Designing a minibinder against 5-hydroxyisourate hydrolase

The target is 5-hydroxyisourate hydrolase, an enzyme of uric acid breakdown. The binding site spans several strands and their neighboring loops, and the binder is a helical protein of 90 residues.

Target sequence: MTQVVTISTHVLNTATGKPQKGVPVKLEVLTGNGSTWDQVSAESIETNSDGRIDSPFKHTLAVNENTATFRLRFETKDASVFYPYVEIVFVVQRTTGEDKQHLHIPLLLSPYAYSTYRGS

Starting binder: SSELDRALAEEARELRRERGREDLTQDDLALIAVRLAVREPNADPRAVFRAYRRRFYRHLGDDGVSPGEIAEFLRLIYRLILIVQALARQ

The two are predicted to dock like this:
Amino acid sequence: MTQVVTISTHVLNTATGKPQKGVPVKLEVLTGNGSTWDQVSAESIETNSDGRIDSPFKHTLAVNENTATFRLRFETKDASVFYPYVEIVFVVQRTTGEDKQHLHIPLLLSPYAYSTYRGS
Amino acid sequence: SSELDRALAEEARELRRERGREDLTQDDLALIAVRLAVREPNADPRAVFRAYRRRFYRHLGDDGVSPGEIAEFLRLIYRLILIVQALARQ
Repeated sequence: MTQVVTISTHVLNTATGKPQKGVPVKLEVLTGNGSTWDQVSAESIETNSDGRIDSPFKHTLAVNENTATFRLRFETKDASVFYPYVEIVFVVQRTTGEDKQHLHIPLLLSPYAYSTYRGS
Repeated sequence: SSELDRALAEEARELRRERGREDLTQDDLALIAVRLAVREPNADPRAVFRAYRRRFYRHLGDDGVSPGEIAEFLRLIYRLILIVQALARQ
């Protein structure tokens, strides 16, 4: 059984307490022998006025895939000179007996610090 | 303190109004901590965190988040309070 993985995000400016609009975001998946990043989406998606992407990224785990390694890339130069971009790499494991799962991976950004967590 | 709890309640009400819904997501809960830290930059960060945990701990458990994930999220919240208060004092 294949499994569709959806990934959403939210960019929050922690210096102001407000969402960060206009941040280009893309998702890539590690392929080959762990050496090549393929784009999951054809183009980057900019965060909207709520700091979110309008549709989650989607990737399908094949029947024989138990894990996938993803990289979210945020182009953050307009929000932080010190962090022109932020990349978050994470592993997703197949959920047994399910045809889909969802992960929420936000970016909490200030001028000289950032954080992420796995949300729901 | 009752003042910090009231401030948290105010921020929660404001977010519900902004979102047009009663349910607060985990992102909304993080934003509430940030907003309180901005508004109370000189409050004792431990007091802010304790008030926050007291008000929202059950909400986090109700959303099916594991105890380990709740603990990790609350550790993030404490760090956010410290960082944001320091920035707001500038």

At this site the target offers nonpolar surface at Leu12, Leu108 and Tyr117, two histidines in His10 and His104, and positive charges at Lys18, Arg52 and Arg118. Each round mutates the baseline, meaning the best binder so far. All structures and effects described here come from computation, not from laboratory measurement.

Problem: The starting binder has no reliably modelled position on the target, so its Val38, in helix 2, has no contacts to report. What does V38R do?

Solution: The predicted effect is large and positive, and V38R enters the baseline. Arg38 lies against target Ala15 and Thr16 and hydrogen bonds to their backbone. Its length and hydrogen bond donors probably let it engage a loop that valine cannot.

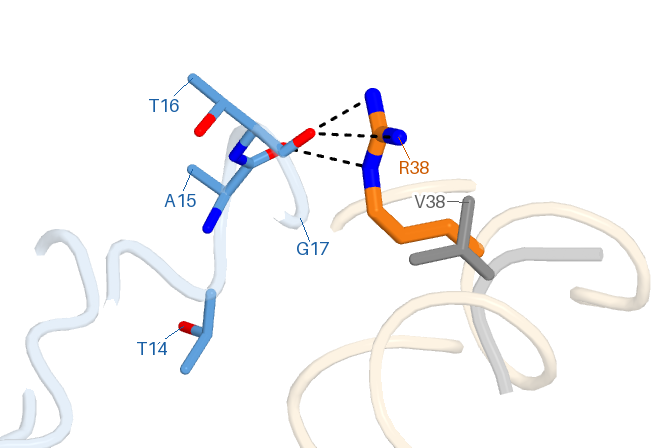
V38R beside target Thr14, Ala15, Thr16 and Gly17, with the old side chain gray, the new one orange and target residues blue. Throughout, dashed lines are the polar contacts of just the one model drawn; the discussion ignores those that don't recur across predictions.

Problem: Binder Asp27 hydrogen bonds to target His10, His104 and Tyr117, Val34 rests on target Thr14, and Arg38 holds the adjoining backbone. How does D27V/V34L/R38V fare?

Solution: The predicted effect is strongly negative, and the binder can no longer be placed with confidence. Losing two hydrogen bonding side chains is a likely cause, though this round cannot separate the mutations.

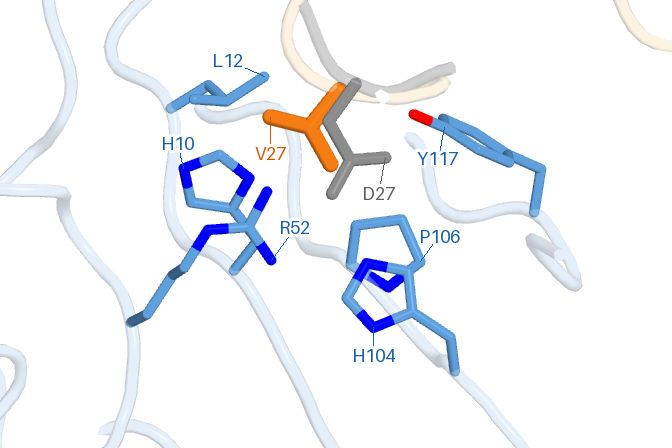
D27V, overlaid on the baseline's pose, near target His10, His104 and Tyr117.

Problem: Binder Arg19 forms a salt bridge with target Asp50, Arg21 sits near the like charge of target Arg52, and Asp27 engages the target histidines. What follows from R19E/R21N/D27G?

Solution: This round has a large negative predicted effect and yields no dependable complex. Glycine cannot replace the aspartate's side chain bonds, and Glu19 might repel target Asp50.

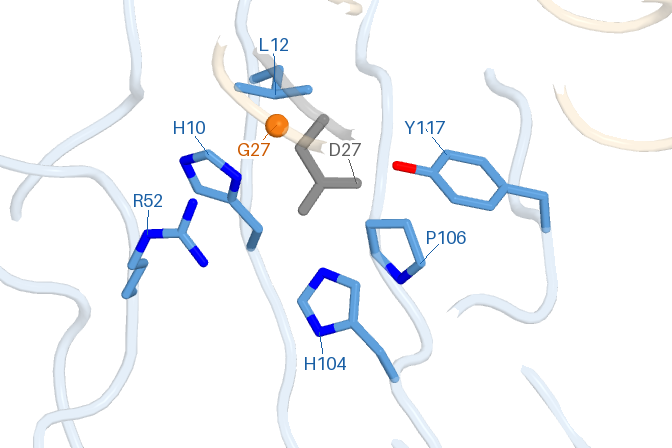
D27G among target His10, Arg52, His104 and Tyr117.

Problem: Binder Ser1 has no lasting target contact, Glu69 pairs with target Arg118, and Ile83 grazes target Ser110 and Ala113. What about S1G/E69D/I83T?

Solution: The predicted effect is negative. Asp69 keeps the salt bridge, and Thr83 still brushes target Ser110 but not Ala113. These small contact changes do not clearly explain the decline.

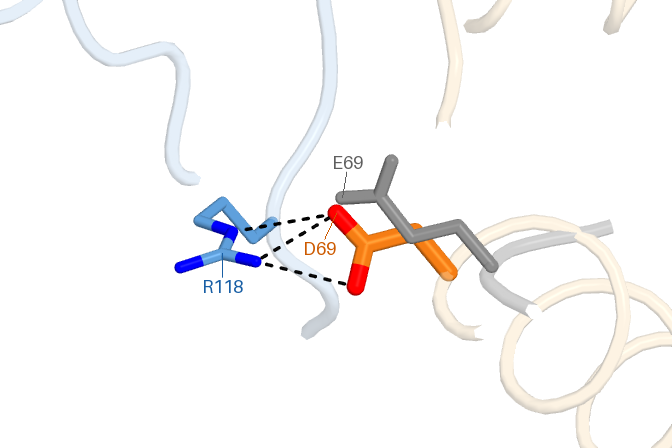
E69D next to target Arg118.

Problem: Besides its hydrogen bonds, binder Asp27 lies against target His10 and Pro106. What does D27A do alone?

Solution: It has a strongly negative predicted effect, leaving the binder's placement uncertain. With the position now isolated, the aspartate looks like an anchor, probably because its carboxylate accepts hydrogen bonds that alanine cannot.

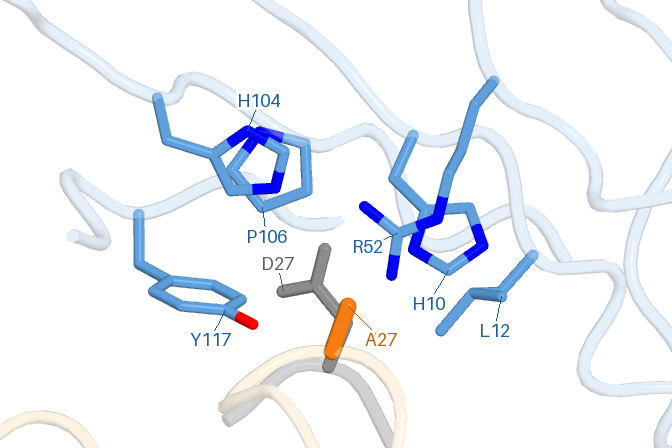
D27A with target His10, His104, Pro106 and Tyr117.

Problem: Binder Ala30 just reaches target Tyr117, Val65 skims target Ser120, and Leu80 rests on target Leu108. How does A30L/V65R/L80M compare?

Solution: The predicted effect comes out negative. Leu30 meets target Leu12 and Leu108, Arg65 hydrogen bonds to target Ser120, and Met80 stays on target Leu108. Leucine may be too bulky at position 30, but any of the three could be responsible.

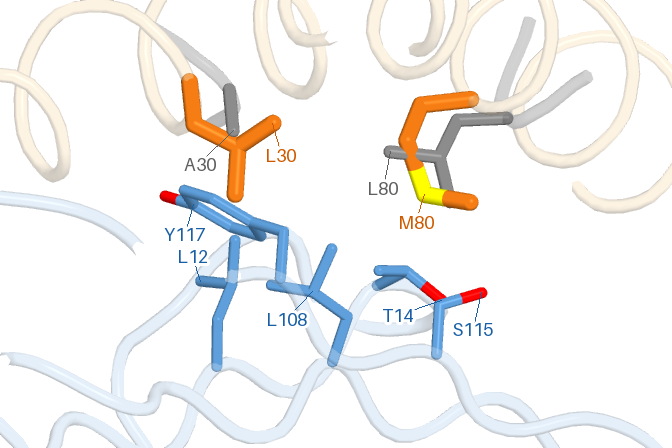
A30L and L80M near target Leu12, Leu108 and Tyr117.

Problem: Binder Ala30 is at the edge of target Tyr117, and one helical turn along, Val34 contacts target Thr14. What happens when they trade side chains in A30V/V34A?

Solution: A large positive predicted effect makes this the new baseline. Val30 nestles against target Leu12, Leu108 and Tyr117, while Ala34 still meets target Thr14. Better filling of the nonpolar patch plausibly contributes, though neither mutation is tested alone. The gain comes even though binder Arg38 loses its hydrogen bonds to the target backbone.

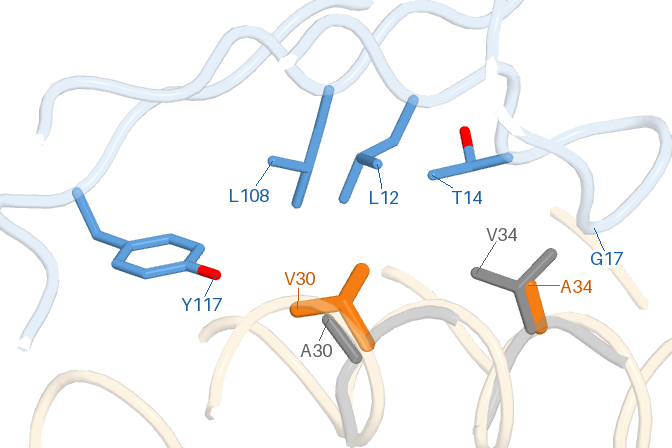
A30V/V34A with target Leu12, Thr14, Leu108 and Tyr117.

Problem: Leu76, in the binder's helix 4, sits on target Ser115 and Tyr117. What is the effect of L76F?

Solution: It is predicted to be strongly negative. Phe76 keeps both contacts and adds target Leu108, but binder Leu87 leaves target Pro111. The larger ring may push helix 4 out of its preferred position.

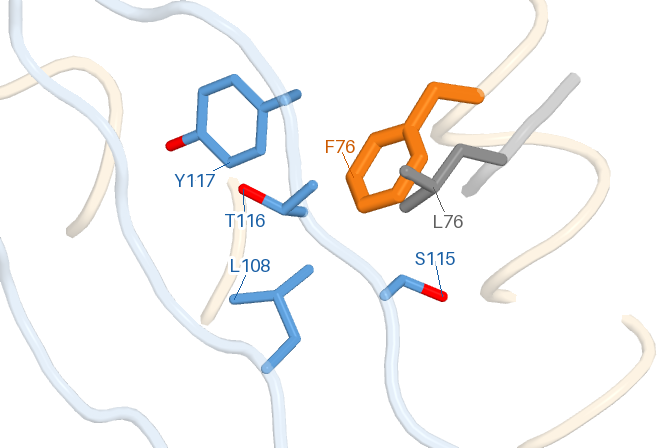
L76F beside target Leu108, Ser115 and Tyr117.

Problem: Arg19, in the binder's helix 1, now only grazes target Asp50. What does R19M change?

Solution: The predicted effect is neutral, so the baseline stands. Met19 settles against target Pro19, perhaps exchanging one minor contact for another.

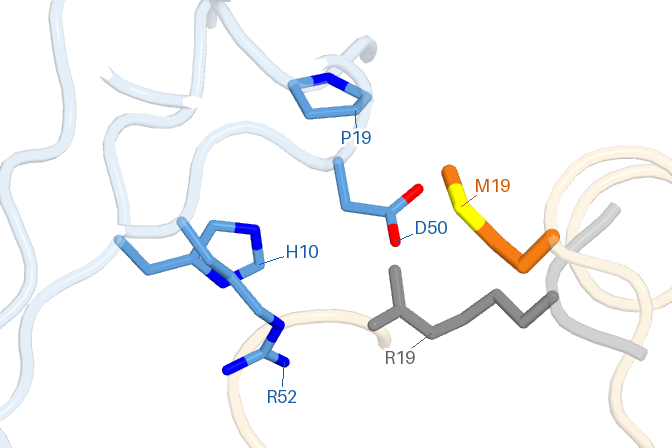
R19M near target Pro19, Asp50 and Arg52.

Problem: Binder Asp27 bonds to target His10, His104 and Tyr117, and Leu87 leans on target Pro111. How does D27E/L87F perform?

Solution: The pair has a large negative predicted effect. Glu27 gains a salt bridge with target Arg52 and keeps the hydrogen bond to His104, but loses those to His10 and Tyr117. Phe87 touches target Ala15 and Pro111. The longer acid probably fits the polar network poorly, although Phe87 may share the blame.

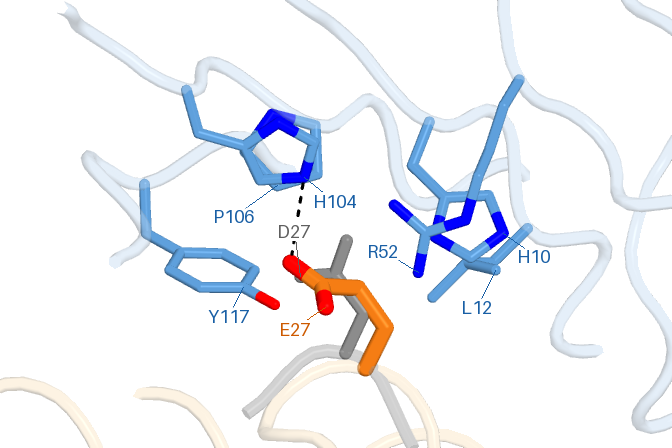
D27E among target His10, Arg52, His104 and Tyr117.

Problem: Binder Phe73 lies against target Tyr117. What comes of adding a hydroxyl with F73Y?

Solution: Essentially no change is predicted, and phenylalanine stays. Tyr73 makes the same contact, suggesting that either ring serves here.

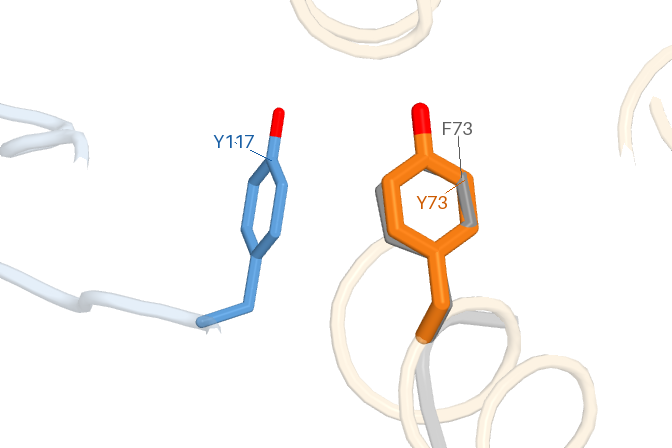
F73Y next to target Tyr117.

Problem: Binder Leu31, in helix 2, covers target Leu12, Gly17 and Lys18. What does L31Y do?

Solution: The predicted effect is sharply negative. Tyr31 adds a hydrogen bond to target His10 and reaches Pro19, but binder Ala34, Arg35 and Leu76 lose their packing against target Thr14, Gly17 and Ser115, respectively. The ring seems to win its contacts at the expense of the surrounding fit.

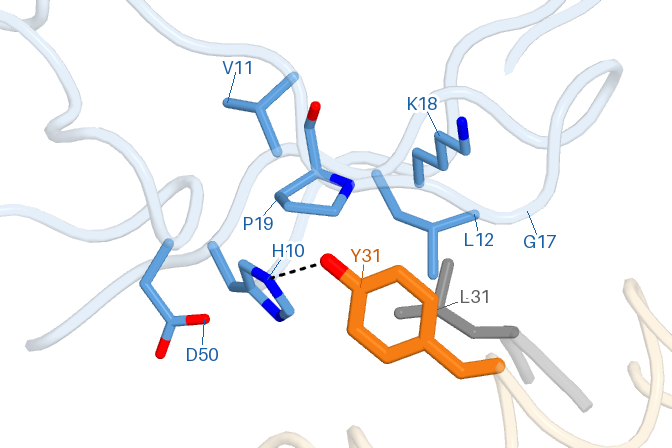
L31Y with target His10, Leu12, Gly17, Lys18 and Pro19.

Problem: Binder Gln26 touches target Tyr117 and hydrogen bonds to both the backbone and side chain of Ser120. How does Q26K fare?

Solution: A strongly negative effect is predicted. Lys26 contacts target Tyr117 and Gly119, bonds to the backbone of Arg118, and bonds to Ser120 through its own backbone. Losing glutamine's amide bonds, or placing a positive charge near target Arg118, may account for the cost.

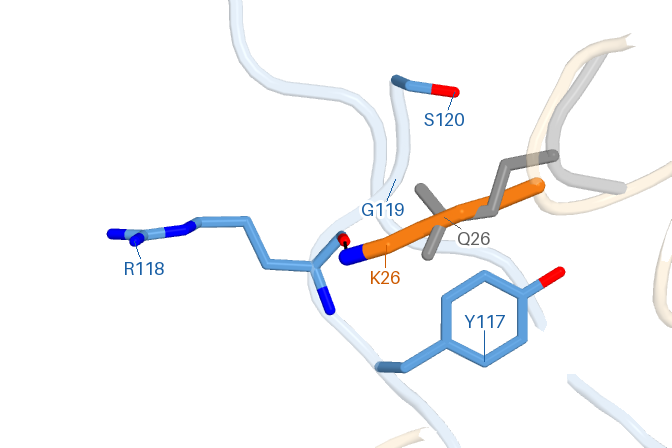
Q26K beside target Tyr117, Arg118, Gly119 and Ser120.

Problem: Binder Leu15 and Asp63 make no consistent target contact, while Thr25, in the loop before helix 2, brushes target Arg52. What about L15Y/T25D/D63L?

Solution: The predicted effect is positive, and all three join the baseline. Asp25 forms a salt bridge with target Arg52, while Tyr15 and Leu63 lightly touch target Gly17 and Ser120, respectively. Binder Arg19 also picks up target Pro19 and the backbone of Ser49. The new charge pair is a plausible explanation, but it is not isolated.

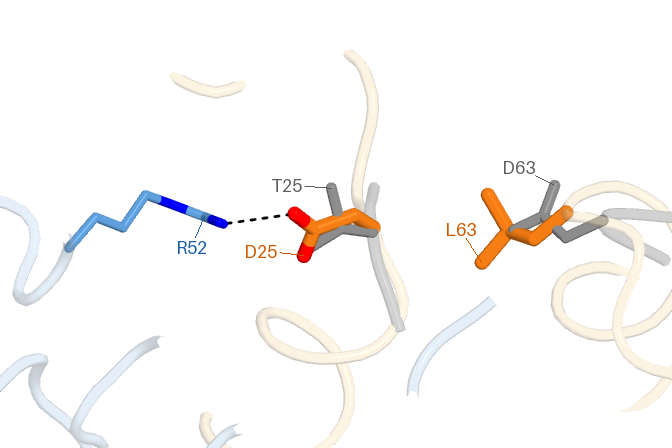
T25D and D63L, shown with target Arg52.

Problem: Binder Val30 sits among target Leu12, Leu108 and Tyr117. What happens with V30M?

Solution: The predicted effect is large and negative. Met30 touches the same residues, but the backbone of binder Asp27 loses its hydrogen bond to target Tyr117. A long side chain may crowd this spot, which would also fit the earlier round containing leucine.

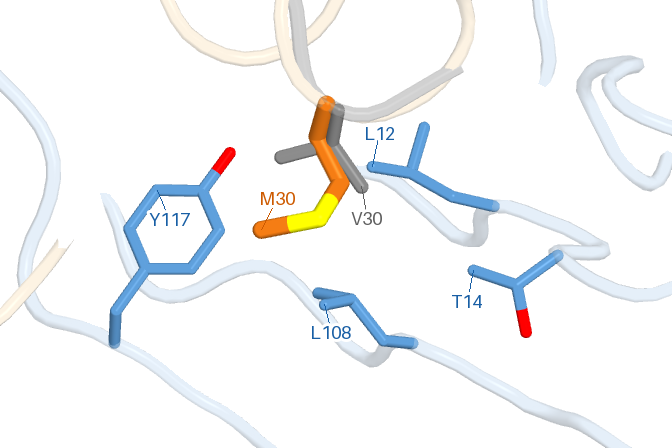
V30M near target Leu12, Leu108 and Tyr117.

Problem: Binder Ile83 makes only glancing contact with target Ser110 and Ala113. What does I83E bring?

Solution: The predicted effect is about nil, and the mutation is not kept. Glu83 hydrogen bonds to target Ser110 while binder Leu76 loses target Ser115, so gain and loss may cancel.

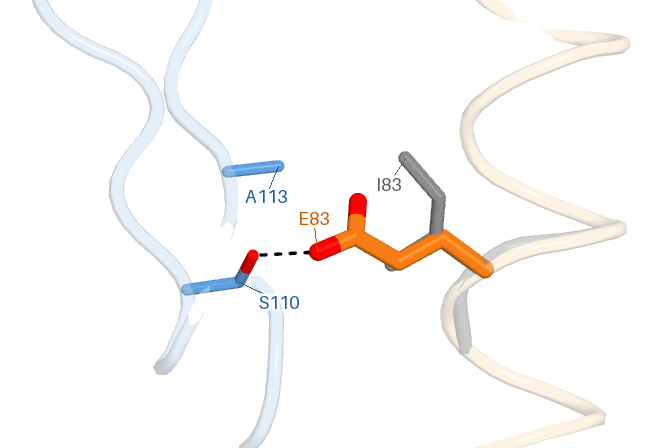
I83E beside target Ser110 and Ala113.

Problem: Binder Ala34 rests on target Thr14, and Val65 skims target Ser120. How does A34N/V65S compare?

Solution: Its predicted effect is strongly negative. Asn34 bonds to the backbone of target Thr14 and touches Gly17, while Ser65 has no stable contact. Binder Asp27 loses its contact with target Leu12 and its backbone bond to Tyr117. Asparagine may shift helix 2, though a cost from Ser65 cannot be excluded.

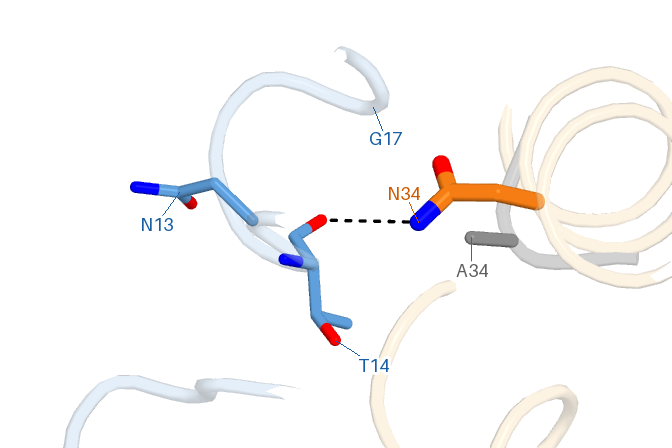
A34N with target Asn13, Thr14 and Gly17.

Problem: Binder Arg19 now lies on target Pro19 and bonds to the backbone of Ser49, while binder Ala47 has no regular target partner. What does R19M/A47E do?

Solution: The predicted effect is neutral, leaving the baseline unchanged. Met19 contacts target Lys18 and Pro19, and Glu47 finds no partner. Nonpolar contact may make up for the lost hydrogen bond.

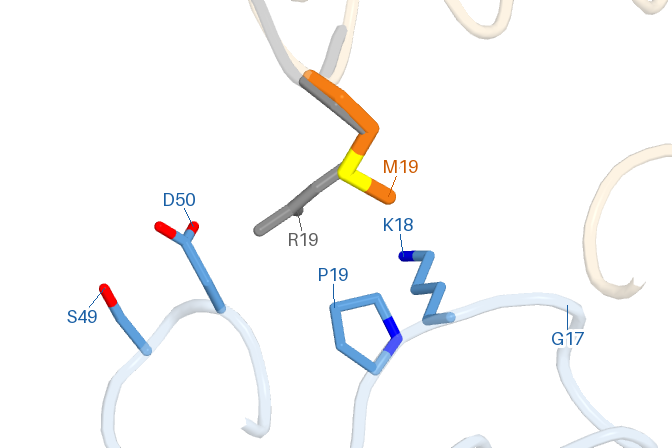
R19M near target Lys18, Pro19 and Ser49.

Problem: Binder Glu69 forms a salt bridge with target Arg118. What is the effect of E69D by itself?

Solution: No appreciable effect is predicted, and glutamate stays. The shorter Asp69 only just reaches target Arg118, so this bridge appears to matter little. That hints that S1G or I83T lies behind the earlier decline, although the baseline has since changed.

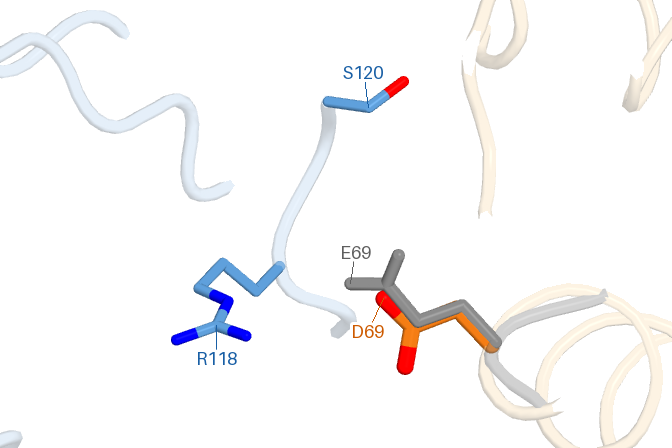
E69D with target Arg118 and Ser120.

The best design in the series carries L15Y/T25D/A30V/V34A/V38R/D63L. Relative to the start, the predicted effect is large and positive, and the interface is modelled with confidence.

Final binder: SSELDRALAEEAREYRRERGREDLDQDDLVLIAARLARREPNADPRAVFRAYRRRFYRHLGDLGVSPGEIAEFLRLIYRLILIVQALARQ

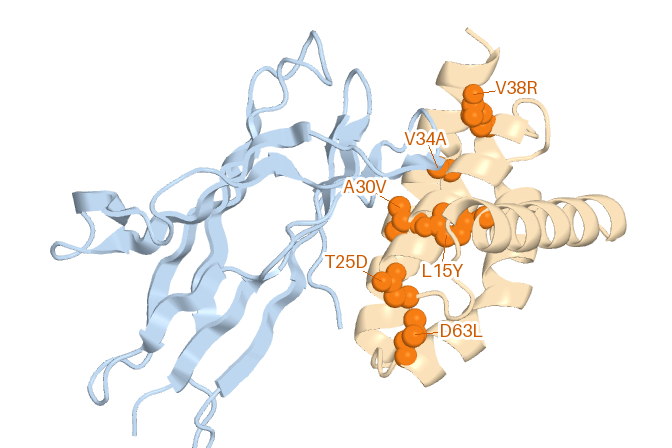
The final complex, with the target pale blue, the binder pale orange and side chains that differ from the start as orange spheres.

The predictions favor a binder whose helix 2 carries the interface. They call for aspartate at 27 to bond with target His10, His104 and Tyr117, glutamine at 26 beside target Ser120, and arginine at 38 to reach the backbone of target Thr16. Between these polar points they prefer closely fitted nonpolar side chains: valine at 30 on target Leu12, Leu108 and Tyr117, leucine at 31, and alanine at 34, the last supported as a partner to Val30. An acid at 25 facing target Arg52 is also part of a favorable combination.

The binder's helix 4 adds support around target Tyr117, with leucine favored at 76 and either phenylalanine or tyrosine at 73. Binder positions 19, 69 and 83 tolerate the single substitutions tried. The predictions argue against replacing Asp27, putting lysine at 26, or adding bulk to Val30, Leu31 or Leu76, where a larger side chain can keep or gain contacts and still make the modelled fit much worse.